User: I want to understand what makes a nanobody better against one target, a DUF982 domain-containing protein from an unclassified Mesorhizobium. Here are the sequences, with residues numbered sequentially along each chain.
Target: MTRSFPTVTVETVAEVYVLSRGKARFLSIGQAICALRKLMPACKATDHELEEILAAACVIHGVPVAFDAKTADGAWLHS
Starting design: DVQLVESGGGSVQAGGSLRLSCAASGRNFIIYATAWFRQAPGKEREFVVAIRLSDGSTSYADSVKGRFTISVDNAKDTVYLQMNSLKPEDTAVYYCAAAVRRRGSDDYYLYWGLGTQVTVSS

Predicted starting complex, target first:
């Protein structure tokens, strides 16, 4: 098999999303999770896993990030 | 795995300075970037600053630019946050975070410290 197409993974989509927001003053985790769910409707990752993936990409690329996503009972996913 | 330990928190009057440290330890990891975040009670965790270790590039939140400086001591595997001209609004638990890749993995993970309290009284 020739080199496969770049695999579309949660991490790949998250990195592209973070880079597309590089001109914004910050990246909203809540908005980002919503966007990733729309881009990948079959995604099985939990919101916590998506938050971790997005936050790591933000730190690596120097994108300020807001941890504004909440659990079903109103706690921030992070805290 | 990676362990991150913050230190240097405490109480100071407005206008004062504090220096936070984040020491990384562990094995089978490579740290690609580090960051400081902070969280006050009832508020969301807020980005403060990040540094990419490959080229030293930094990104600061607007609220701390000119007052806070991140630096790295590679010899000690330690990252510092120098906080000057502190304001009551800077009161929070400060968390160190590291974007890490384990050997043999293409995925990055964030590891977090337990946090250190900074209190700035007016």
């Amino acid at each position: 098999m020739t080199r496969s197409f770049p695999t579309v993974t949660v991490e790949t989509v998250a990195e592209v999303y973070v880079l597309s927001r590089g001109k914004a003053r910050f990246l909203s985790i809540g908005q980002a999770i919503c966007a990733l769910r729309k881009l990948m409707p079959a995604c099985k990752a939990t919101d916590h896993e998506l938050e971790e993936i997005l936050a790591a990409a933000c730190v690596i690329h120097g994108v300020p990030v807001a941890f504004d996503a909440k659990t079903a009972d109103g706690a921030w996913l992070h805290s | 795995d990676v362990q991150l330990v913050e230190s240097g928190g405490g109480s100071v009057q407005a206008g004062g300075s504090l220096r936070l440290s984040c020491a990384a330890s562990g094995r089978n990891f490579i740290i690609y970037a580090t960051a400081w975040f902070r969280q006050a009670p009832g508020k969301e965790r807020e980005f403060v600053v990040a540094i990419r270790l490959s080229d030293g590039s930094t990104s600061y939140a607007d609220s701390v630019k000119g007052r806070f400086t991140i630096s790295v001591d590679n010899a000690k595997d330690t990252v510092y946050l120098q906080m000057n001209s502190l304001k009551p609004e800077d009161t929070a638990v400060y968390y160190c975070a590291a974007a890490v890749r384990r050997r043999g993995s293409d995925d990055y993970y964030l590891y977090w410290g337990l946090g250190t309290q900074v209190t700035v009284s007016s």
How does the starting design sit?

Advisor: The modelled interface centers on a greasy patch of the target: A55, A56, V59 and I60 on a helix, with P64, V65 and F67 in the loop beyond. The binder's A33 and A35 lie against V59, and A33 also reaches I60. L110 covers A55, A56 and V59, while A99 and Y108 touch I60. Framework residues F37, F47, R45 and W112 cover the loop side, around P64, F67 and H78. The side chains of R52 and S59 hydrogen-bond to the target's backbone at I60 and G62. At the edges, two binder acids sit near target acids: D107 by E11, and E44 by D68.

All of this is computed, not measured: the structures are predicted, and the effect of each substitution is inferred from how a structure prediction model rates the interface. Whether any of these designs really binds is unknown.

User: Start with D107, in CDR3. What does D to P at position 107 do?

Advisor: This mutant is predicted to strengthen binding, and it becomes the parent. D107 rests against the target's E11, acid beside acid. P107 keeps the contact without the charge, so relief from repulsion is a likely reason.

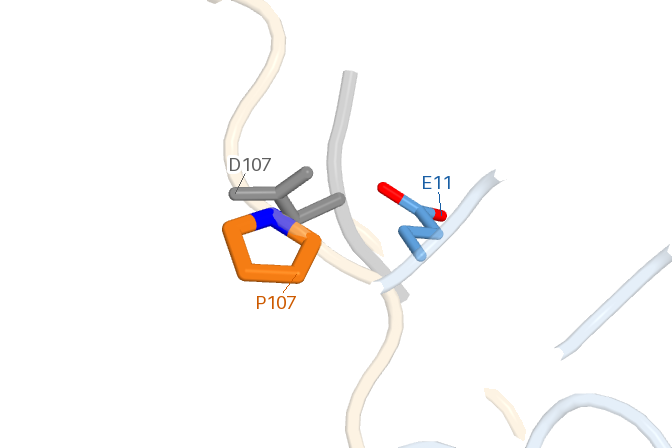
Close-up of D to P at position 107, with the old side chain in gray, the new one in orange and the target's E11 in blue. Here and below, any dashes link polar atoms that lie close in one sampled model; the discussion ignores those that don't recur across predictions.

User: Now CDR1. What about T to N at position 34?

Advisor: Predicted binding is essentially unchanged, so the parent stays. T34 only grazes the target's V59, and N34 does the same. Swapping one small polar side chain for another at the margin probably changes little.

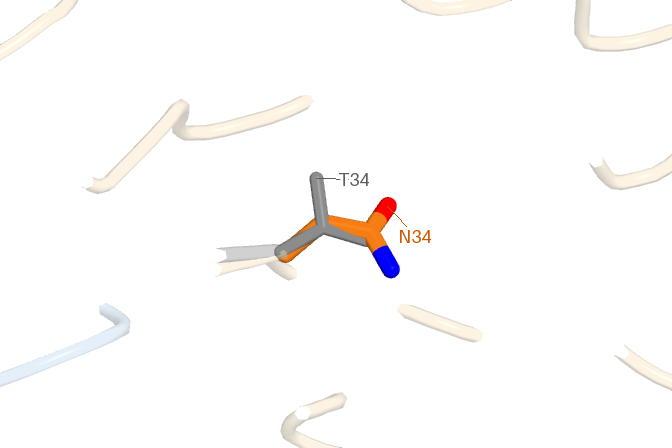
Close-up of T to N at position 34, where no target residue is close enough to be drawn.

User: And D to S at position 106, next to the new proline?

Advisor: The mutant is expected to be a weaker binder, and the parent is kept. Neither D106 nor S106 holds a lasting contact with the target, so the contacts don't explain the drop.

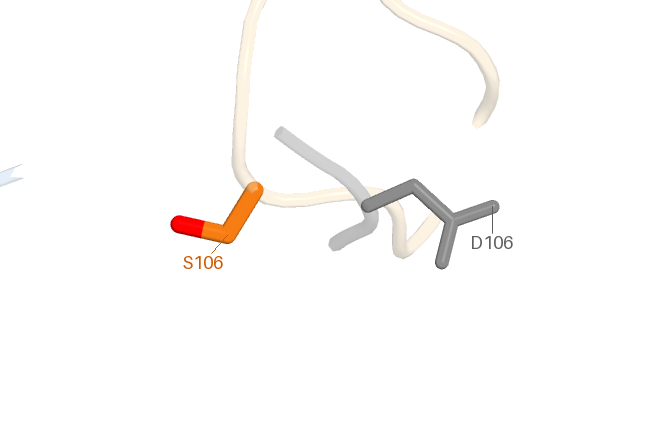
Close-up of D to S at position 106, where no target residue is close enough to be drawn.

User: Try two together: Y to R at position 32 in CDR1 and Y to Q at position 108 in CDR3.

Advisor: The pair comes out level with the parent, which remains in place. Y32 hardly meets the target's I60, whereas R32 lies against it. Y108 sits on I60; Q108 turns to E11 instead, with hydrogen bonds from both its backbone and its side chain. R101 also gains a salt bridge with E11, but framework R45 loses F67 and H78. The gains and losses may offset each other, and the pair can't show what either substitution does alone.

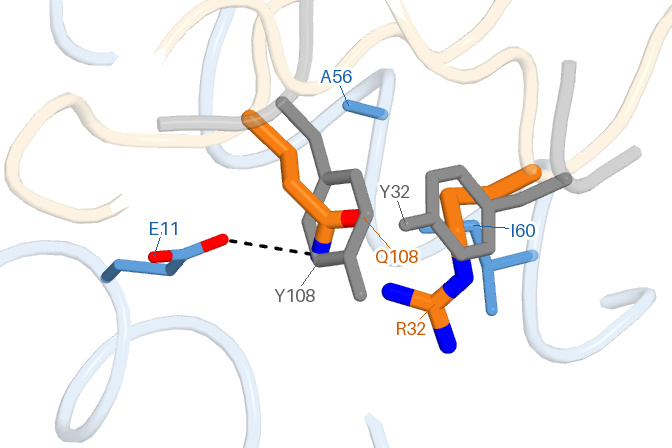
Close-up of Y to R at position 32 and Y to Q at position 108, with the target's E11, A56 and I60.

User: L110 covers the helix. What does L to M at position 110 do?

Advisor: It is predicted to weaken binding, so the parent is unchanged. M110 still touches A55, A56 and V59, just as L110 does, and a few contacts even appear elsewhere, such as E44 hydrogen-bonding to the backbone of D68. The contact list gives no reason for the loss.

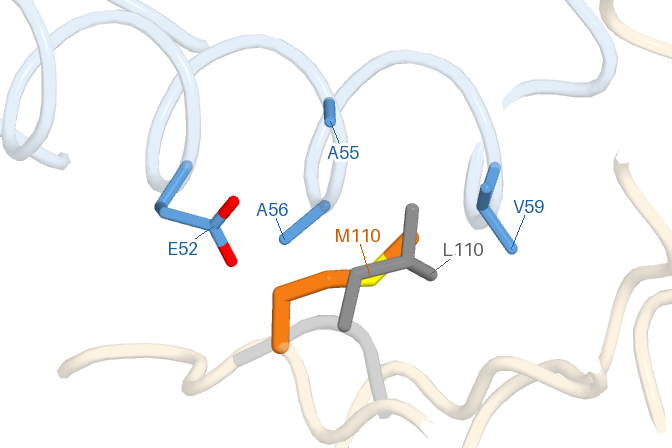
Close-up of L to M at position 110, with the target's E52, A55, A56 and V59.

User: What about an aromatic there, L to W at position 110?

Advisor: Predicted binding weakens greatly, and the parent holds. L110 fits against A55, A56 and V59, but with W110 the model no longer settles on a way to dock. The likely problem is bulk: tryptophan is much larger than leucine.

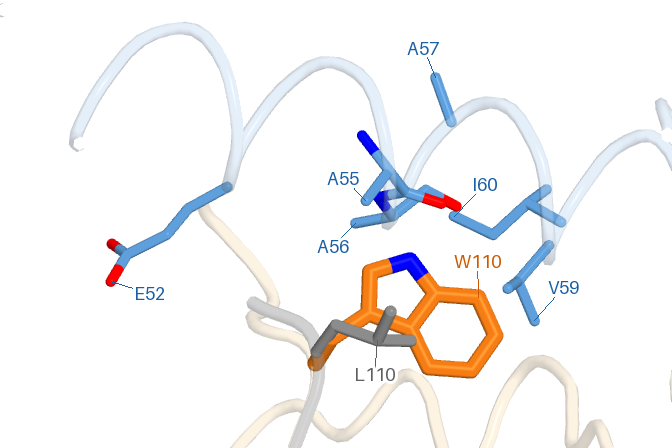
Close-up of L to W at position 110, laid onto the earlier design's pose, with the target's E52, A55, A56, A57, V59 and I60.

User: Then a small residue in CDR1: A to W at position 33?

Advisor: This mutant is expected to be a far weaker binder, and the parent stays. A33 sits directly against V59 and I60. With W33 in its place, the predicted docking becomes unreliable, probably because so large a side chain can't fit where a methyl group did.

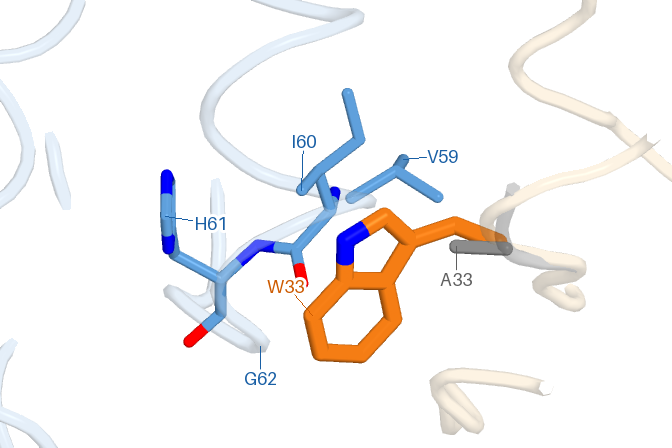
Close-up of A to W at position 33, laid onto the earlier design's pose, with the target's V59, I60, H61 and G62.

User: S59 in CDR2 is polar. How does S to Q at position 59 fare?

Advisor: Badly: binding is predicted to weaken by a large margin, and the parent is retained. The side chain of S59 hydrogen-bonds to the backbone of G62 and rests on that glycine. Q59 is also polar, yet the model finds no dependable pose for it. Its extra length may be what the site can't take.

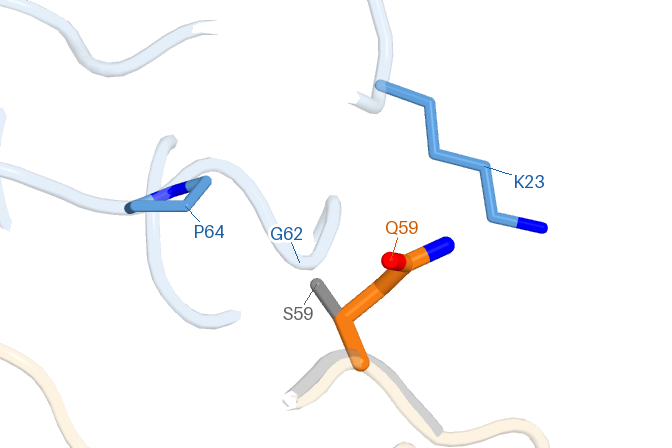
Close-up of S to Q at position 59, laid onto the earlier design's pose, with the target's K23, G62 and P64.

User: Back to the proline in the parent. What does P to E at position 107 do?

Advisor: It is predicted to weaken binding greatly, so P107 stays in the parent. P107 rests on the target's E11; E107 puts a negative charge beside that acid again. Repulsion is the likely cause, in line with the earlier D to P result.

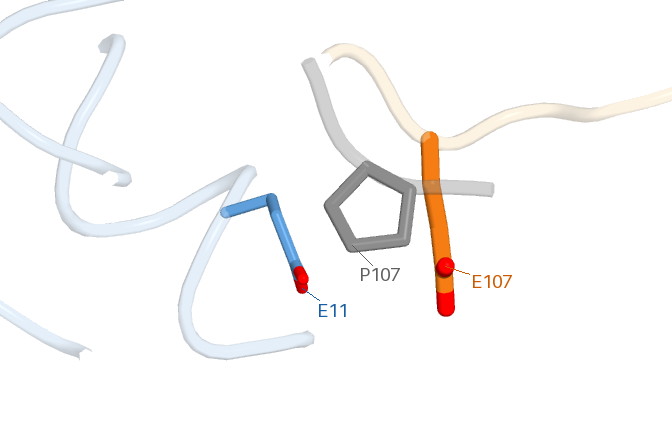
Close-up of P to E at position 107, with the target's E11.

User: Would a smaller change at position 33, A to T, behave differently from tryptophan?

Advisor: No, this mutant too is expected to be a much weaker binder, and the parent is untouched. A33's contacts with V59 and I60 give way to an interface the model can't place with confidence. Threonine is only modestly larger than alanine, but it is also more polar, and either property could hurt against these greasy neighbors.

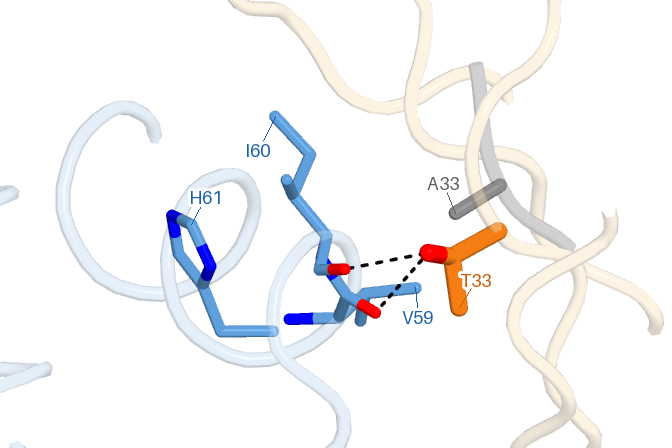
Close-up of A to T at position 33, with the target's V59, I60 and H61.

User: And its neighbor in CDR1, A to V at position 35?

Advisor: Binding is again predicted to weaken sharply, leaving the parent as it was. A35 touches V59, and V35 leaves the model without a trustworthy pose. Valine is just as greasy as alanine, so its added size is the likelier trouble.

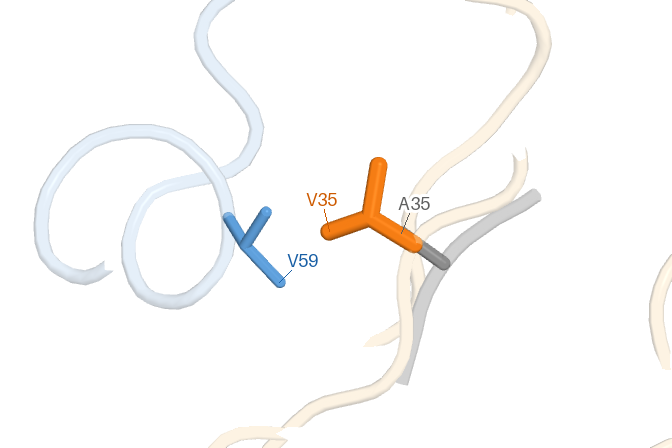
Close-up of A to V at position 35, laid onto the earlier design's pose, with the target's V59.

User: Another pair: R to N at position 52 in CDR2 and Y to K at position 109 in CDR3.

Advisor: Together they are predicted to strengthen binding, and this double mutant is the new parent. In the previous parent, R52 has only slight contact with I60 and H61, having lost the hydrogen bond it makes in the starting design. The side chain of N52 hydrogen-bonds to the backbone of I60. At position 109, tyrosine and lysine alike just brush A56. The new hydrogen bond may help, but the two substitutions were never separated, so neither can claim the gain.

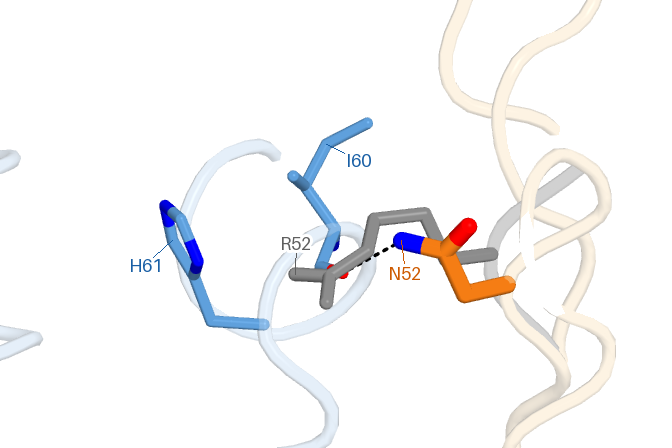
Close-up of R to N at position 52, made together with Y to K at position 109, with the target's I60 and H61.

User: On this parent, what happens with L to G at position 110?

Advisor: The mutant is expected to be far weaker, and the parent remains. L110 covers A55, A56 and V59; G110 has no side chain to do so, and the predicted pose falls apart. Losing that greasy cover is a plausible cause.

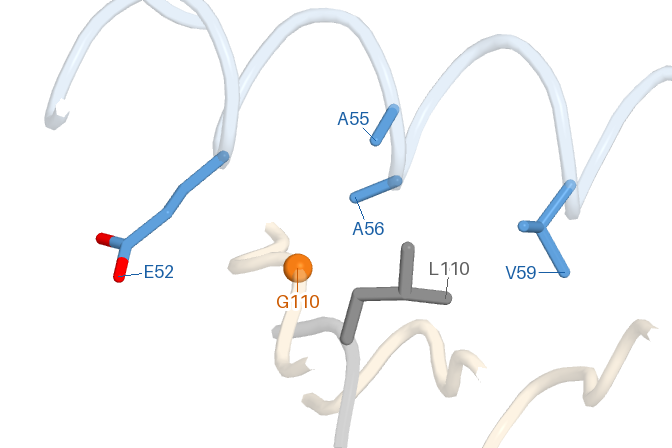
Close-up of L to G at position 110, with the target's E52, A55, A56 and V59.

User: Position 108 has only been changed as part of a pair. What does Y to R do there alone?

Advisor: It is predicted to strengthen binding, and it becomes the parent. Y108 rests on I60. R108 keeps that contact and adds salt bridges with E11 and E15, plus a hydrogen bond from its backbone to E11. Placing a positive charge between two target acids is the likely benefit. Nearby, Y32 now reaches I60, A50 reaches V59 and A99 reaches A56, while R45 lets go of F67.

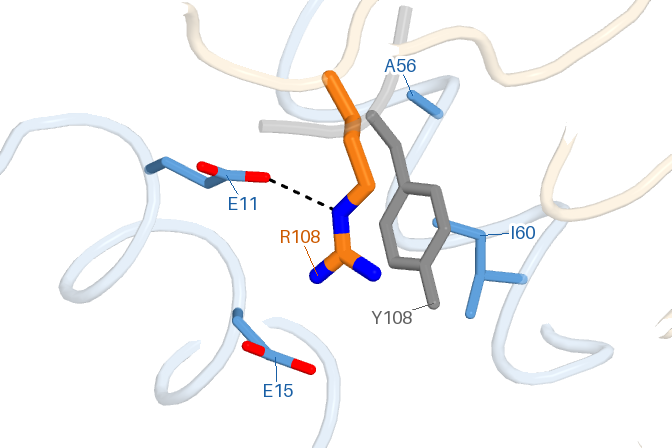
Close-up of Y to R at position 108, with the target's E11, E15, A56 and I60.

User: In this new parent, how about L to Y at position 110?

Advisor: Predicted binding drops steeply, and the parent is kept. L110 now pairs backbone to backbone with E52 while still covering A55, A56 and V59. Y110 yields no pose the model trusts. Tyrosine is bulkier than leucine and carries a polar hydroxyl, a poor match for this patch.

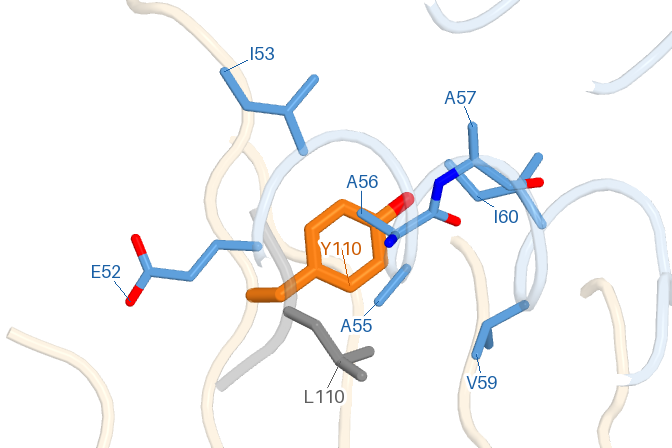
Close-up of L to Y at position 110, laid onto the earlier design's pose, with the target's E52, I53, A55, A56, A57, V59 and I60.

User: A99 in CDR3 is small and touches the helix. What about A to L at position 99?

Advisor: This one is expected to be a weaker binder, so the parent stands. A99 meets both A56 and I60, while L99 keeps only I60. Elsewhere, Y32 loses I60, A50 loses V59 and R101 loses its salt bridge with E11, though R45 regains F67. The larger side chain may push neighboring parts out of place.

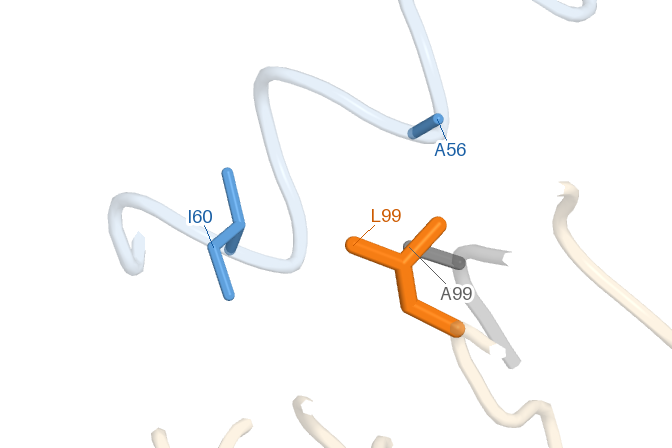
Close-up of A to L at position 99, with the target's A56 and I60.

User: And A to R at position 50, in CDR2?

Advisor: There is no real change in predicted binding, and the parent carries on. A50 touches V59; R50 touches V59 and G62. R45 gains F67, but S59 loses both its hydrogen bond to the backbone of G62 and its contact there. The new contacts may simply pay for the lost ones.

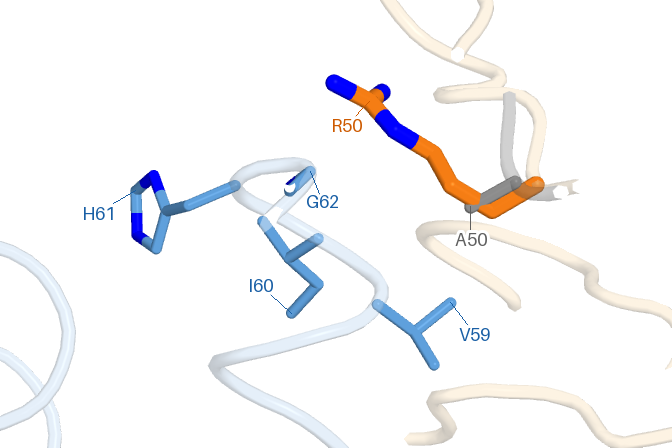
Close-up of A to R at position 50, with the target's V59, I60, H61 and G62.

User: The parent has changed since tryptophan was tried at position 110. What does L to W do there now?

Advisor: It is again predicted to weaken binding severely, and the parent is unchanged. L110's contacts with A55, A56 and V59, and its backbone pairing with E52, are replaced by a pose too uncertain to rely on. Tryptophan's bulk remains the likely obstacle, even with the surrounding loop altered.

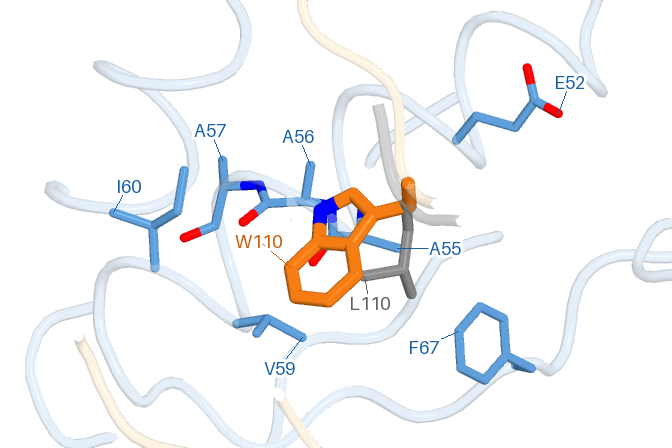
Close-up of L to W at position 110, laid onto the earlier design's pose, with the target's E52, A55, A56, A57, V59, I60 and F67.

User: So which design ends up best, and how does it compare with the start?

Advisor: The best is the parent that carries N52, P107, R108 and K109. It is predicted to be a far stronger binder than the starting design, with a confidently modelled interface.
Final design: DVQLVESGGGSVQAGGSLRLSCAASGRNFIIYATAWFRQAPGKEREFVVAINLSDGSTSYADSVKGRFTISVDNAKDTVYLQMNSLKPEDTAVYYCAAAVRRRGSDPRKLYWGLGTQVTVSS

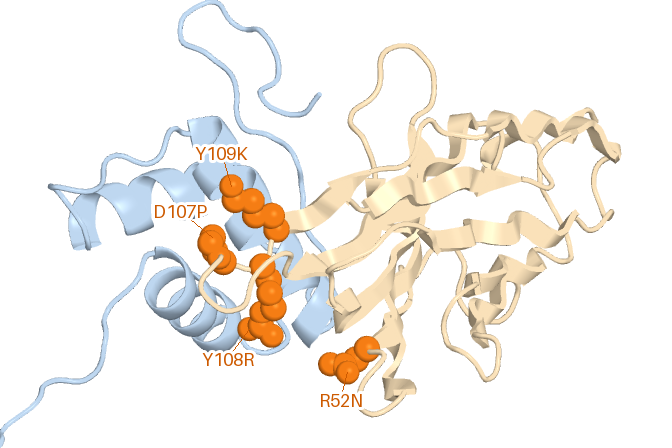
The whole final complex, with the target in pale blue, the binder in pale orange and the side chains that differ from the start as orange spheres.

User: What, then, does this target want from a binder?

Advisor: The predictions favor a compact, greasy center with positive charge at its acidic edge.

Over A55, A56 and V59, they favor leucine at position 110. Methionine is predicted to be weaker, and glycine, tyrosine and tryptophan far weaker. Around V59 and I60, they favor alanine at positions 33, 35 and 99; every replacement tried there is predicted to cost binding, and all of them are larger. At position 59, serine suits the backbone of G62, and the longer glutamine does not.

Near E11 and E15, avoid acids. At position 107, proline is favored over both aspartate and glutamate. At position 108, arginine is favored over tyrosine, with salt bridges to both target acids; glutamine there was only tested alongside R32, and that pair made no difference.

Some lessons stay open. N52 hydrogen-bonds to the backbone of I60, and K109 lies against E52 and I53 in the final model, but they arrived together, so their shares are unknown. Positions 34 and 50 tolerated the one change tried at each. D106 is best kept, though its contacts don't say why.